The target is a bacterial protein containing a DUF1579 domain. Its site combines loops, carrying histidines, prolines and acidic side chains, with strands that contribute hydrophobic and basic ones. The binder is a 67-residue helical minibinder that meets the site mainly through its first helix and C-terminal tail.

Target sequence: MKKREIQKAQIPNPALKGLANLIGEWKTASTHPAVPNKVLPGTSSFEWIEGGAFLKYYLEVDEKGFPVGIGIFGSDDATGEIFMLFFDERKVSRKYEVSVEDNVVKWWRNAPGFSQRYSWTITDNGNTIIGKGELCEDGETWGNDLDQTFTRVN

Starting binder: SRELELRNIARVAAFQVKQLANGEETDEQLAAKVVKKLAKEYGLTPAEARRVEELALKKLRNQSQLY

Structure prediction before any mutation:
Amino acid sequence: MKKREIQKAQIPNPALKGLANLIGEWKTASTHPAVPNKVLPGTSSFEWIEGGAFLKYYLEVDEKGFPVGIGIFGSDDATGEIFMLFFDERKVSRKYEVSVEDNVVKWWRNAPGFSQRYSWTITDNGNTIIGKGELCEDGETWGNDLDQTFTRVN
Amino acid sequence: SRELELRNIARVAAFQVKQLANGEETDEQLAAKVVKKLAKEYGLTPAEARRVEELALKKLRNQSQLY
């Protein structure tokens, strides 16, 4: 099977250039508290859309009951702040705040009763992402949520 | 904390109900079965099992809080 070669990202919306190292296709290995003692296979991808104006994120965990989701990264044209709008098969729509610092992408939301925070750390010369997720339901205590290791396919 | 553990077990329960959903049994019927099994597996007291069941059903009614 022919695999897509990794290409240099075009220079997109300048606010999103720090996300360029995410571009490509990834195999994921996930763990989640809802499915203890099991590593869940899956796939993700990141691609520039609308000529580089936005970055599209695709999330699939190959476990019955996990929804397929997409995220769209954009920037507020008045402030330059980065955000991601996330949507999945459950008809969920969420807005995450995003920050990029060196090789770490963080994204989070403060929603009463269901606050979330995630980090993606890009390592191994851009070939691995270590993802860590946490959930807060009581306004004080953060527990594990979705953890993932992304391994670059293309 | 014990409450965080119970919330995590409730996430397990709610997710298993979603996996077992078949259009014939209600979420309440499935949750009762799943929580009974989990109570034995995790050594839950009857009060803890009732708490887990309540939390799981709340998550099932608010699907956005399941995952």

Every structure and binding outcome here comes from computational prediction, not measurement. Each variant is built on, and compared with, the incumbent: the best design so far.

## Variant 1

Do arginine 7 to glutamine and glutamine 19 to arginine make this a weaker binder?

Prediction: Yes, weaker. In the starting binder's first helix, Arg7 rests against target Glu137, while Gln19 hydrogen-bonds to target Glu63 and the Lys64 backbone. The variant cannot be placed reliably, so its contacts offer no explanation.

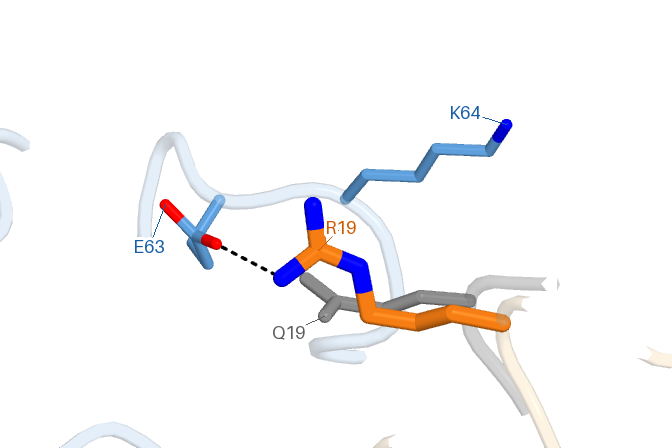
Glutamine 19 to arginine near target Glu63 and Lys64, with the old side chain gray, the new one orange and target residues blue. Throughout, dashed lines are the polar contacts of just the one model drawn; a bond that most other predictions lack is treated as absent in the text.

## Variant 2

With leucine 4 to glycine and glutamine 19 to tyrosine, would the binder hold on more firmly?

Prediction: No, about as firmly. The binder shifts, and its Tyr19 trades hydrogen bonds for packing against target Val35, Lys38, Leu40 and Phe66. Its Gly4 backbone bonds to target Asp138, but its Arg11 swaps target His32, Ala34 and Asp145 for Glu137. Gains and losses may cancel.

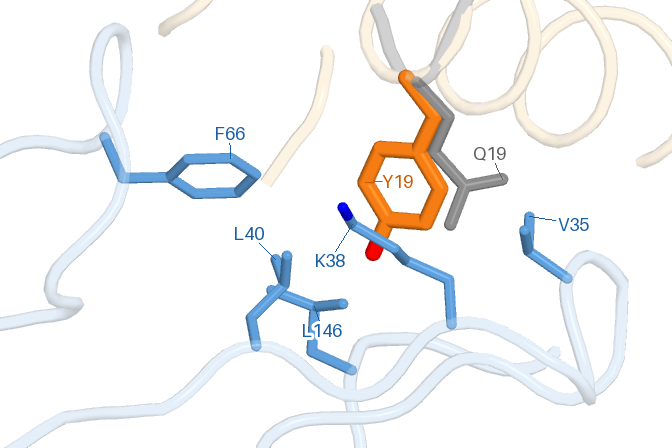
Glutamine 19 to tyrosine near target Val35, Lys38, Leu40 and Phe66, with the old binder overlaid on the new pose.

## Variant 3

Should arginine 11 to tryptophan with leucine 66 to isoleucine count as a gain of binding?

Prediction: No, binding is neutral. Binder Arg11 hydrogen-bonds to target His32 and forms a salt bridge with target Asp145. Tryptophan instead lies across target His32, Pro33, Ala34, Leu135 and Asp145, perhaps compensating through buried surface. Binder residue 66 stays peripheral.

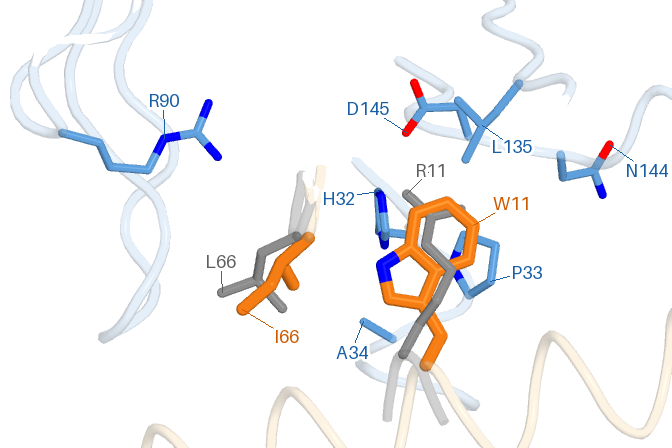
Arginine 11 to tryptophan and leucine 66 to isoleucine, with target His32, Pro33, Ala34, Arg90, Leu135 and Asp145.

## Variant 4

Do glutamine 65 to leucine and tyrosine 67 to aspartate compromise binding?

Prediction: No, binding is intact. The binder's terminal Tyr67 packs against target His32, Phe66, Pro67 and Arg90. Aspartate instead forms salt bridges with target Arg90 and Arg94 and a hydrogen bond with Gln116, so charge pairing may offset the missing ring. Binder Leu65 loses glutamine's contact with target Phe114.

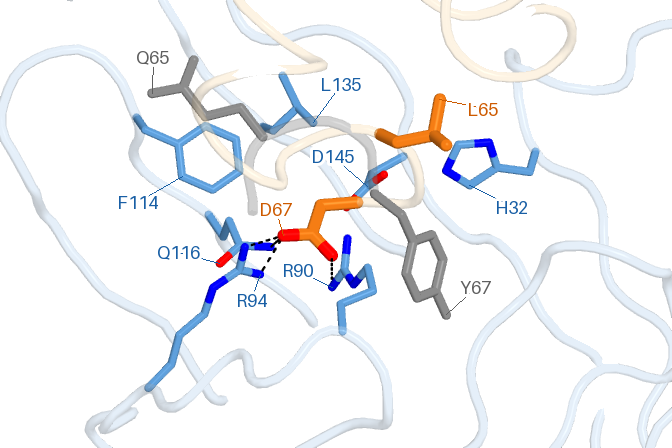
Tyrosine 67 to aspartate and glutamine 65 to leucine, with target His32, Arg90, Arg94, Phe114 and Gln116.

## Variant 5

Is binding weaker after lysine 59 to tyrosine and serine 64 to threonine?

Prediction: Not weaker; stronger, in fact. On the binder's third helix, Tyr59 replaces a salt bridge to target Glu137 with a hydrogen bond, and binder Arg11 moves from target Asp145 to pair with Glu137. Binder Thr64 keeps the backbone bond to target Arg94 and, with its extra methyl, packs against Val92. Either mutation could be responsible, and both enter the new incumbent.

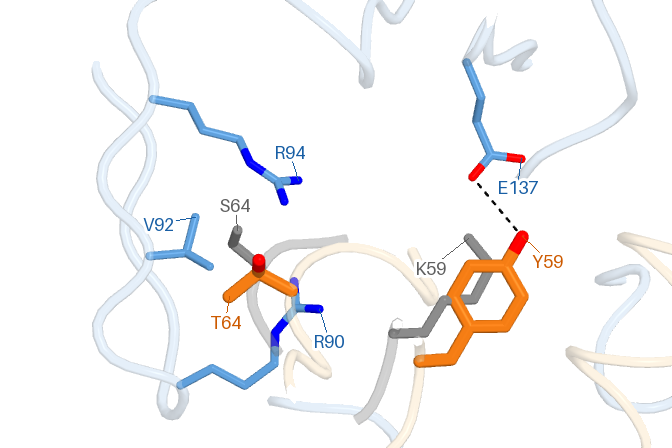
Serine 64 to threonine and lysine 59 to tyrosine, with target Arg90, Val92, Arg94 and Glu137.

## Variant 6

Would valine 12 to alanine and tyrosine 67 to phenylalanine give a firmer hold?

Prediction: No, about the same. Binder Ala12 still touches target Pro36 but no longer Ala34. Binder Phe67, lacking a hydroxyl, loses the bond to the target's Gly65 backbone yet keeps its ring against His32, Phe66 and Pro67. That bond seems dispensable in this setting.

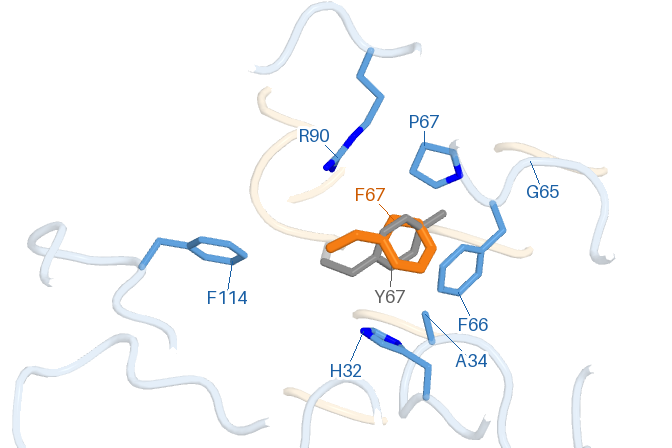
Tyrosine 67 to phenylalanine, with target His32, Ala34, Gly65, Phe66 and Pro67.

## Variant 7

Is asparagine 8 to phenylalanine with tyrosine 67 to arginine a gain-of-binding variant?

Prediction: No, it loses a great deal of binding. Binder Phe8 meets target Pro33, just as asparagine does. Binder Arg67 leaves tyrosine's partners for target Leu59, Phe86 and Leu146. Burying a charge among those hydrophobic residues is probably costly, though the other mutation may contribute.

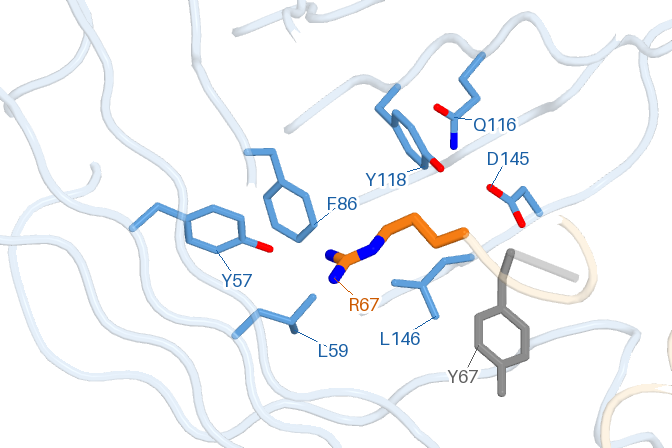
Tyrosine 67 to arginine, with target Leu59, Phe86, Tyr118 and Leu146.

## Variant 8

Is binding compromised by arginine 7 to tryptophan and asparagine 8 to phenylalanine?

Prediction: Yes, severely. The incumbent's Arg7 and Asn8 lie against target Glu137 and Pro33, respectively. Adjacent bulky rings might fit poorly here, but no dependable pose emerges to show it.

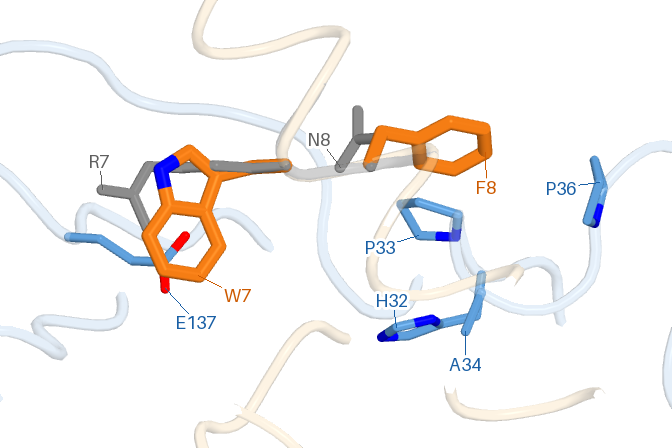
Asparagine 8 to phenylalanine and arginine 7 to tryptophan, overlaid on the earlier pose near target Pro33 and Glu137.

## Variant 9

Do glutamine 19 to tryptophan and tyrosine 59 to lysine weaken the binder?

Prediction: Yes, greatly. The mutations remove the binder side chains that hydrogen-bond to the target's Lys64 backbone and to Glu137. The variant's placement is uncertain, and neither mutation can be singled out.

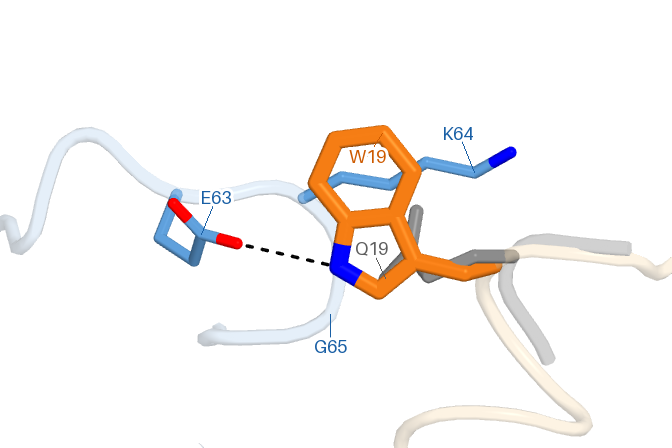
Glutamine 19 to tryptophan near target Glu63, Lys64 and Gly65.

## Variant 10

Given arginine 7 to tyrosine and tyrosine 67 to valine, would the binder grip more firmly?

Prediction: No, far less firmly. Binder Tyr7 loses target Glu137 and finds no lasting partner. Binder Val67 still meets target His32 and Phe66 but loses the packing against Pro67 and Arg90. Thinner contact in both the helix and the tail may explain the drop.

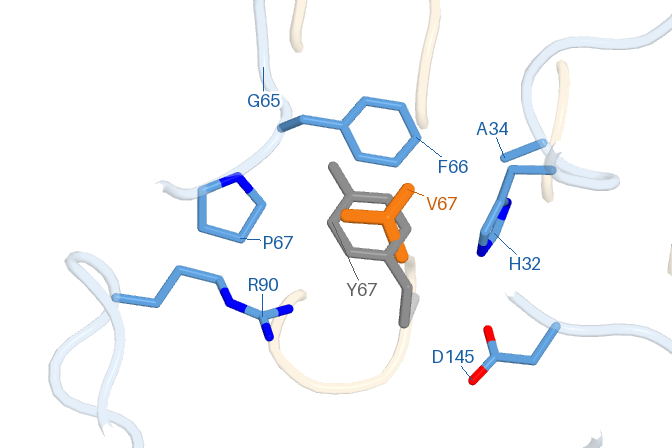
Tyrosine 67 to valine, with target His32, Phe66, Pro67 and Arg90.

## Variant 11

Does arginine 7 to glutamine with tyrosine 67 to leucine bring a gain of binding?

Prediction: No, a loss. Binder Gln7 only grazes target Glu137, while binder Leu67 retains target His32, Phe66 and Pro67 but not the Gly65 bond. Every replacement of binder Arg7 so far accompanies a decline, suggesting that a positive charge suits the acidic loop nearby, though none is tested alone.

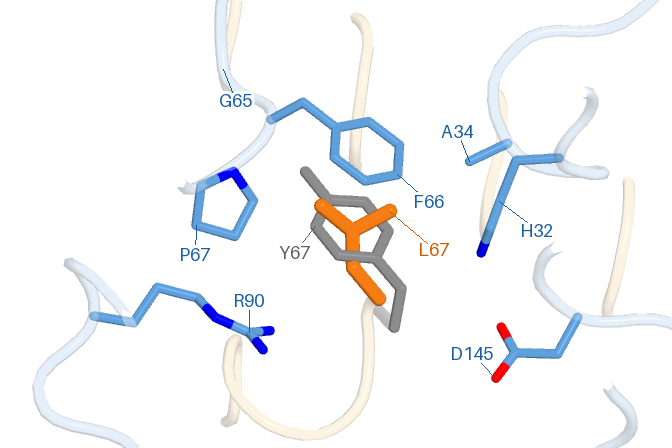
Tyrosine 67 to leucine, with target His32, Gly65, Phe66 and Pro67.

## Variant 12

Do lysine 36 to alanine and glutamine 65 to phenylalanine compromise binding?

Prediction: They don't; they strengthen it greatly. The mutated residues' own contacts do not explain this: binder residue 36, in the second helix, has no steady partner before or after, and binder Phe65 leaves target Phe114 to merely brush His32 and Ala34.

The effect may be indirect. The binder's Thr64 now packs against target Phe114, its Leu66 against His32 and its Tyr59 against Glu137. Its Tyr67 sits among target Leu59, Phe66, Pro67 and Leu146. Both mutations are carried forward in the new incumbent.

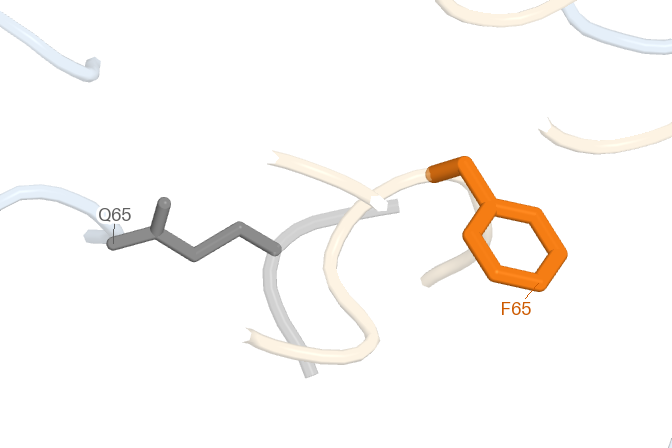
Glutamine 65 to phenylalanine, with the old binder overlaid on the new pose and no target residue close enough to draw.

## Variant 13

Do tyrosine 59 to threonine and phenylalanine 65 to leucine make a weaker binder?

Prediction: Yes, much weaker. Binder Thr59 appears too short to reproduce tyrosine's hydrogen bond and packing with target Glu137. Binder Leu65 is as marginal a contact as phenylalanine, though any indirect support from the ring would be gone.

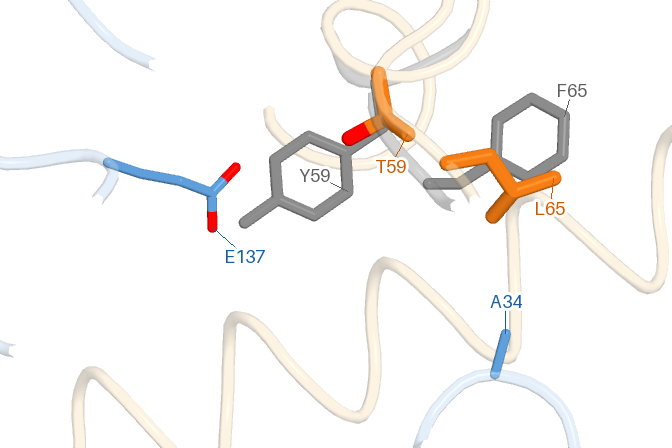
Phenylalanine 65 to leucine and tyrosine 59 to threonine, with target Ala34 and Glu137.

## Variant 14

Would the binder hold more firmly with glutamine 63 to asparagine and tyrosine 67 to aspartate?

Prediction: No, less firmly. Binder Asn63 gains contact with target Arg90, and binder Asp67 again pairs with target Arg90 and Arg94. Aspartate appears in the neutral variant 4, but here it displaces a tyrosine nestled against target Leu59 and Leu146, packing that may be harder to replace.

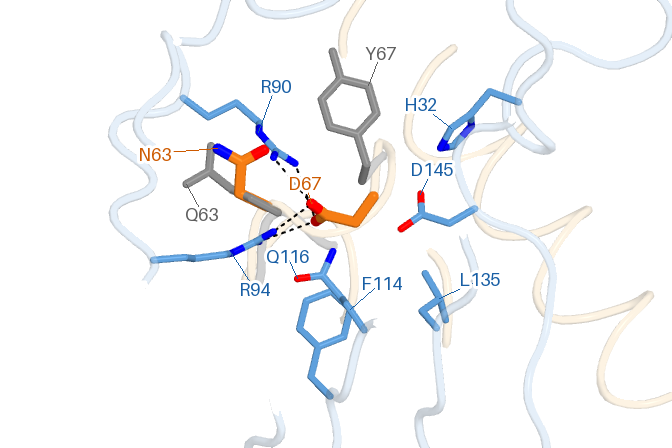
Tyrosine 67 to aspartate and glutamine 63 to asparagine, with target His32, Arg90, Arg94 and Phe114.

## Variant 15

Should leucine 4 to lysine with leucine 66 to alanine be considered a gain of binding?

Prediction: No, it is a large loss. The incumbent's Leu4 packs against target Thr141 and Gly143, and its Leu66 against target His32 and Phe66. Both replacements only skim the surface. Leucines at these positions are changed harmlessly in variants 2 and 3, so they may matter only once well packed.

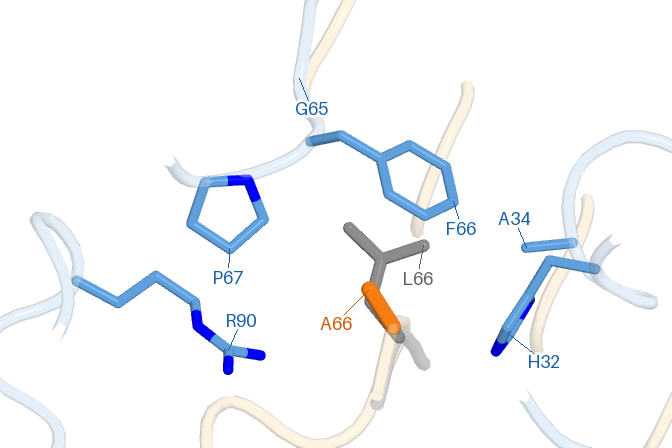
Leucine 66 to alanine, with target His32, Phe66, Pro67 and Arg90.

## Variant 16

Do arginine 11 to tyrosine and tyrosine 42 to valine impair binding?

Prediction: Yes, severely. Binder Tyr11 keeps the packing against target Ala34 and Leu135 but turns the Glu137 salt bridge into a hydrogen bond. Binder Val42 loses a faint contact with target Pro36. The missing charge could matter now that Arg11 pairs with target Glu137, unlike in the design that accepts tryptophan, but the second-helix mutation may also cost binding.

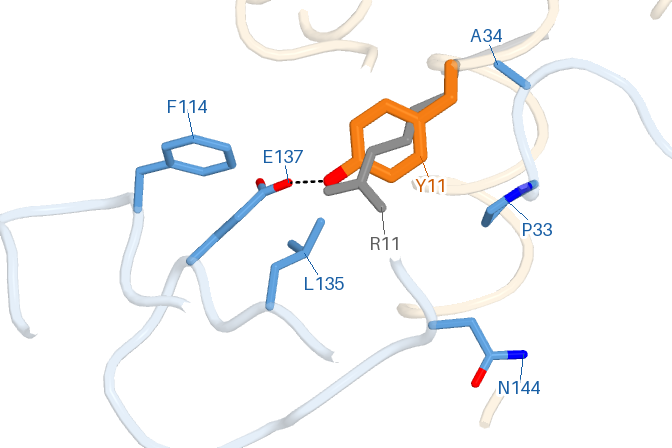
Arginine 11 to tyrosine, with target Ala34, Leu135 and Glu137.

## Variant 17

Is the binder weaker with threonine 64 to lysine and tyrosine 67 to phenylalanine?

Prediction: Yes, weaker. Binder Lys64 still contacts target Phe114. Binder Phe67 retains the hydrophobic packing and adds target Phe86, but cannot hydrogen-bond to the target's Pro67 backbone. The hydroxyl may count for more in this arrangement than in variant 6, or lysine may be unwelcome near the target's arginines.

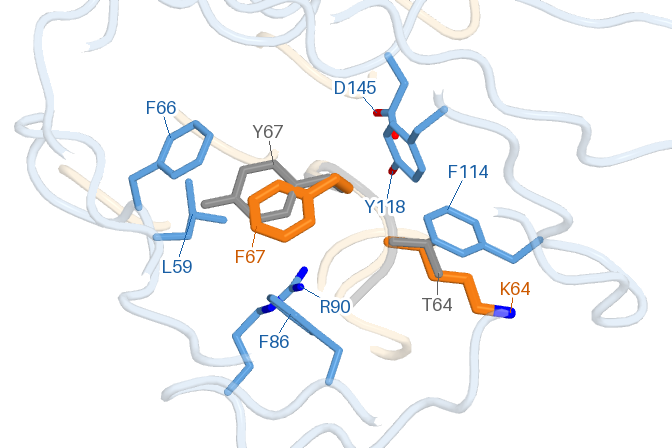
Tyrosine 67 to phenylalanine and threonine 64 to lysine, with target Leu59, Phe66, Phe86, Arg90 and Phe114.

## Variant 18

Would arginine 11 to glutamate and phenylalanine 65 to leucine tighten the hold?

Prediction: No, they loosen it greatly. Binder Glu11 keeps only target Ala34, losing Leu135 and the Glu137 salt bridge, and like charges probably repel. Binder Leu65 gains a backbone bond to target Arg90, but also features in the steep decline of variant 13 and may share the blame.

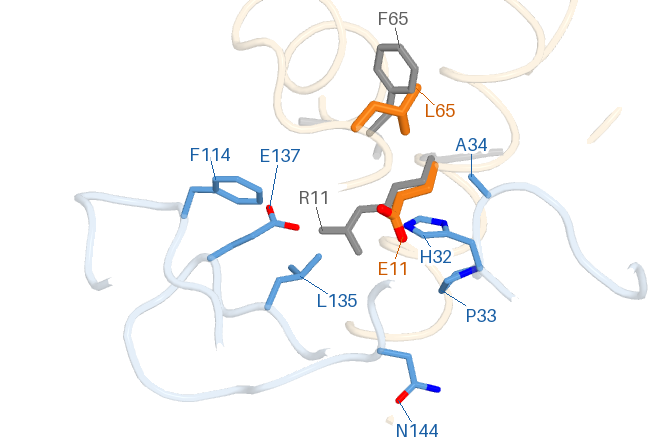
Arginine 11 to glutamate and phenylalanine 65 to leucine, with target His32, Ala34, Leu135 and Glu137.

## Variant 19

Is valine 12 to isoleucine with tyrosine 67 to isoleucine a gain-of-binding variant?

Prediction: No, it loses binding. Binder Ile12 preserves the contacts with target Ala34 and Pro36, although binder Phe15 slips off Ala34. Binder Ile67 meets target Phe66 and Leu146 but loses Leu59 and Pro67, suggesting that it fills the hollow less completely than tyrosine.

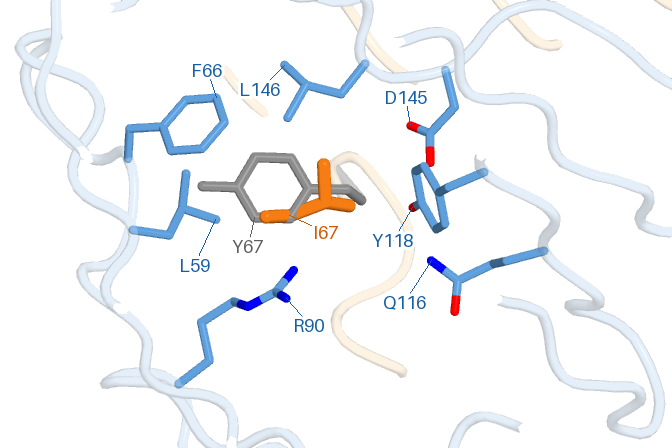
Tyrosine 67 to isoleucine, with target Leu59, Phe66, Arg90 and Leu146.

## The final design

The best design overall is variant 12, which has a confidently modelled interface and is predicted to bind far better than the start. It carries lysine 36 to alanine, lysine 59 to tyrosine, serine 64 to threonine and glutamine 65 to phenylalanine.

Final binder: SRELELRNIARVAAFQVKQLANGEETDEQLAAKVVAKLAKEYGLTPAEARRVEELALKYLRNQTFLY

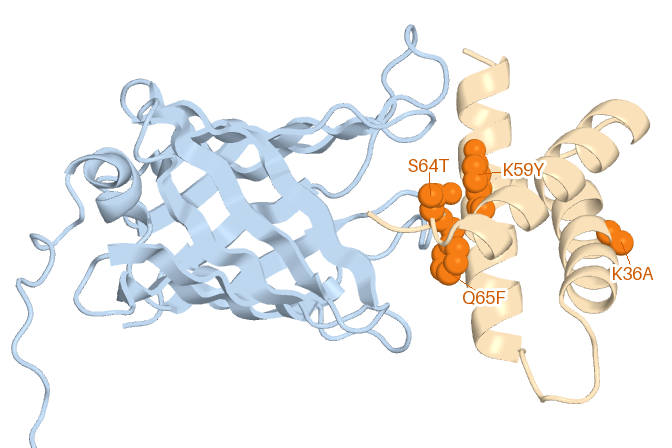
The final complex, with the target pale blue, the binder pale orange and side chains that differ from the start as orange spheres.

## What the target wants

Because the mutations come in pairs, single-position preferences are inferences. At the target's acidic loop, the predictions favor positive and hydrogen-bonding side chains: binder Arg7 pairs with target Asp138, while binder Arg11, Lys58 and Tyr59 converge on target Glu137. Along the first helix, they favor close packing, with binder Leu4 against target Thr141 and Gly143, and binder Asn8, Val12 and Phe15 along the target loop from Pro33 to Pro36.

In the tail, they favor binder Thr64 against target Phe114, binder Leu66 against target His32 and Phe66, and a terminal tyrosine. Its ring fills the hollow of target Leu59, Phe66, Pro67 and Leu146, while its backbone bonds to target Arg90 and Arg94. Binder Ala36 and Phe65 are favored together despite little direct contact.

In this final arrangement, the predictions argue against removing the binder's positive charge at 7 or 11, adding bulk at 8, shortening 59 or 66, placing lysine at 4 or 64, and exchanging the rings at 65 and 67 for aliphatic or charged side chains.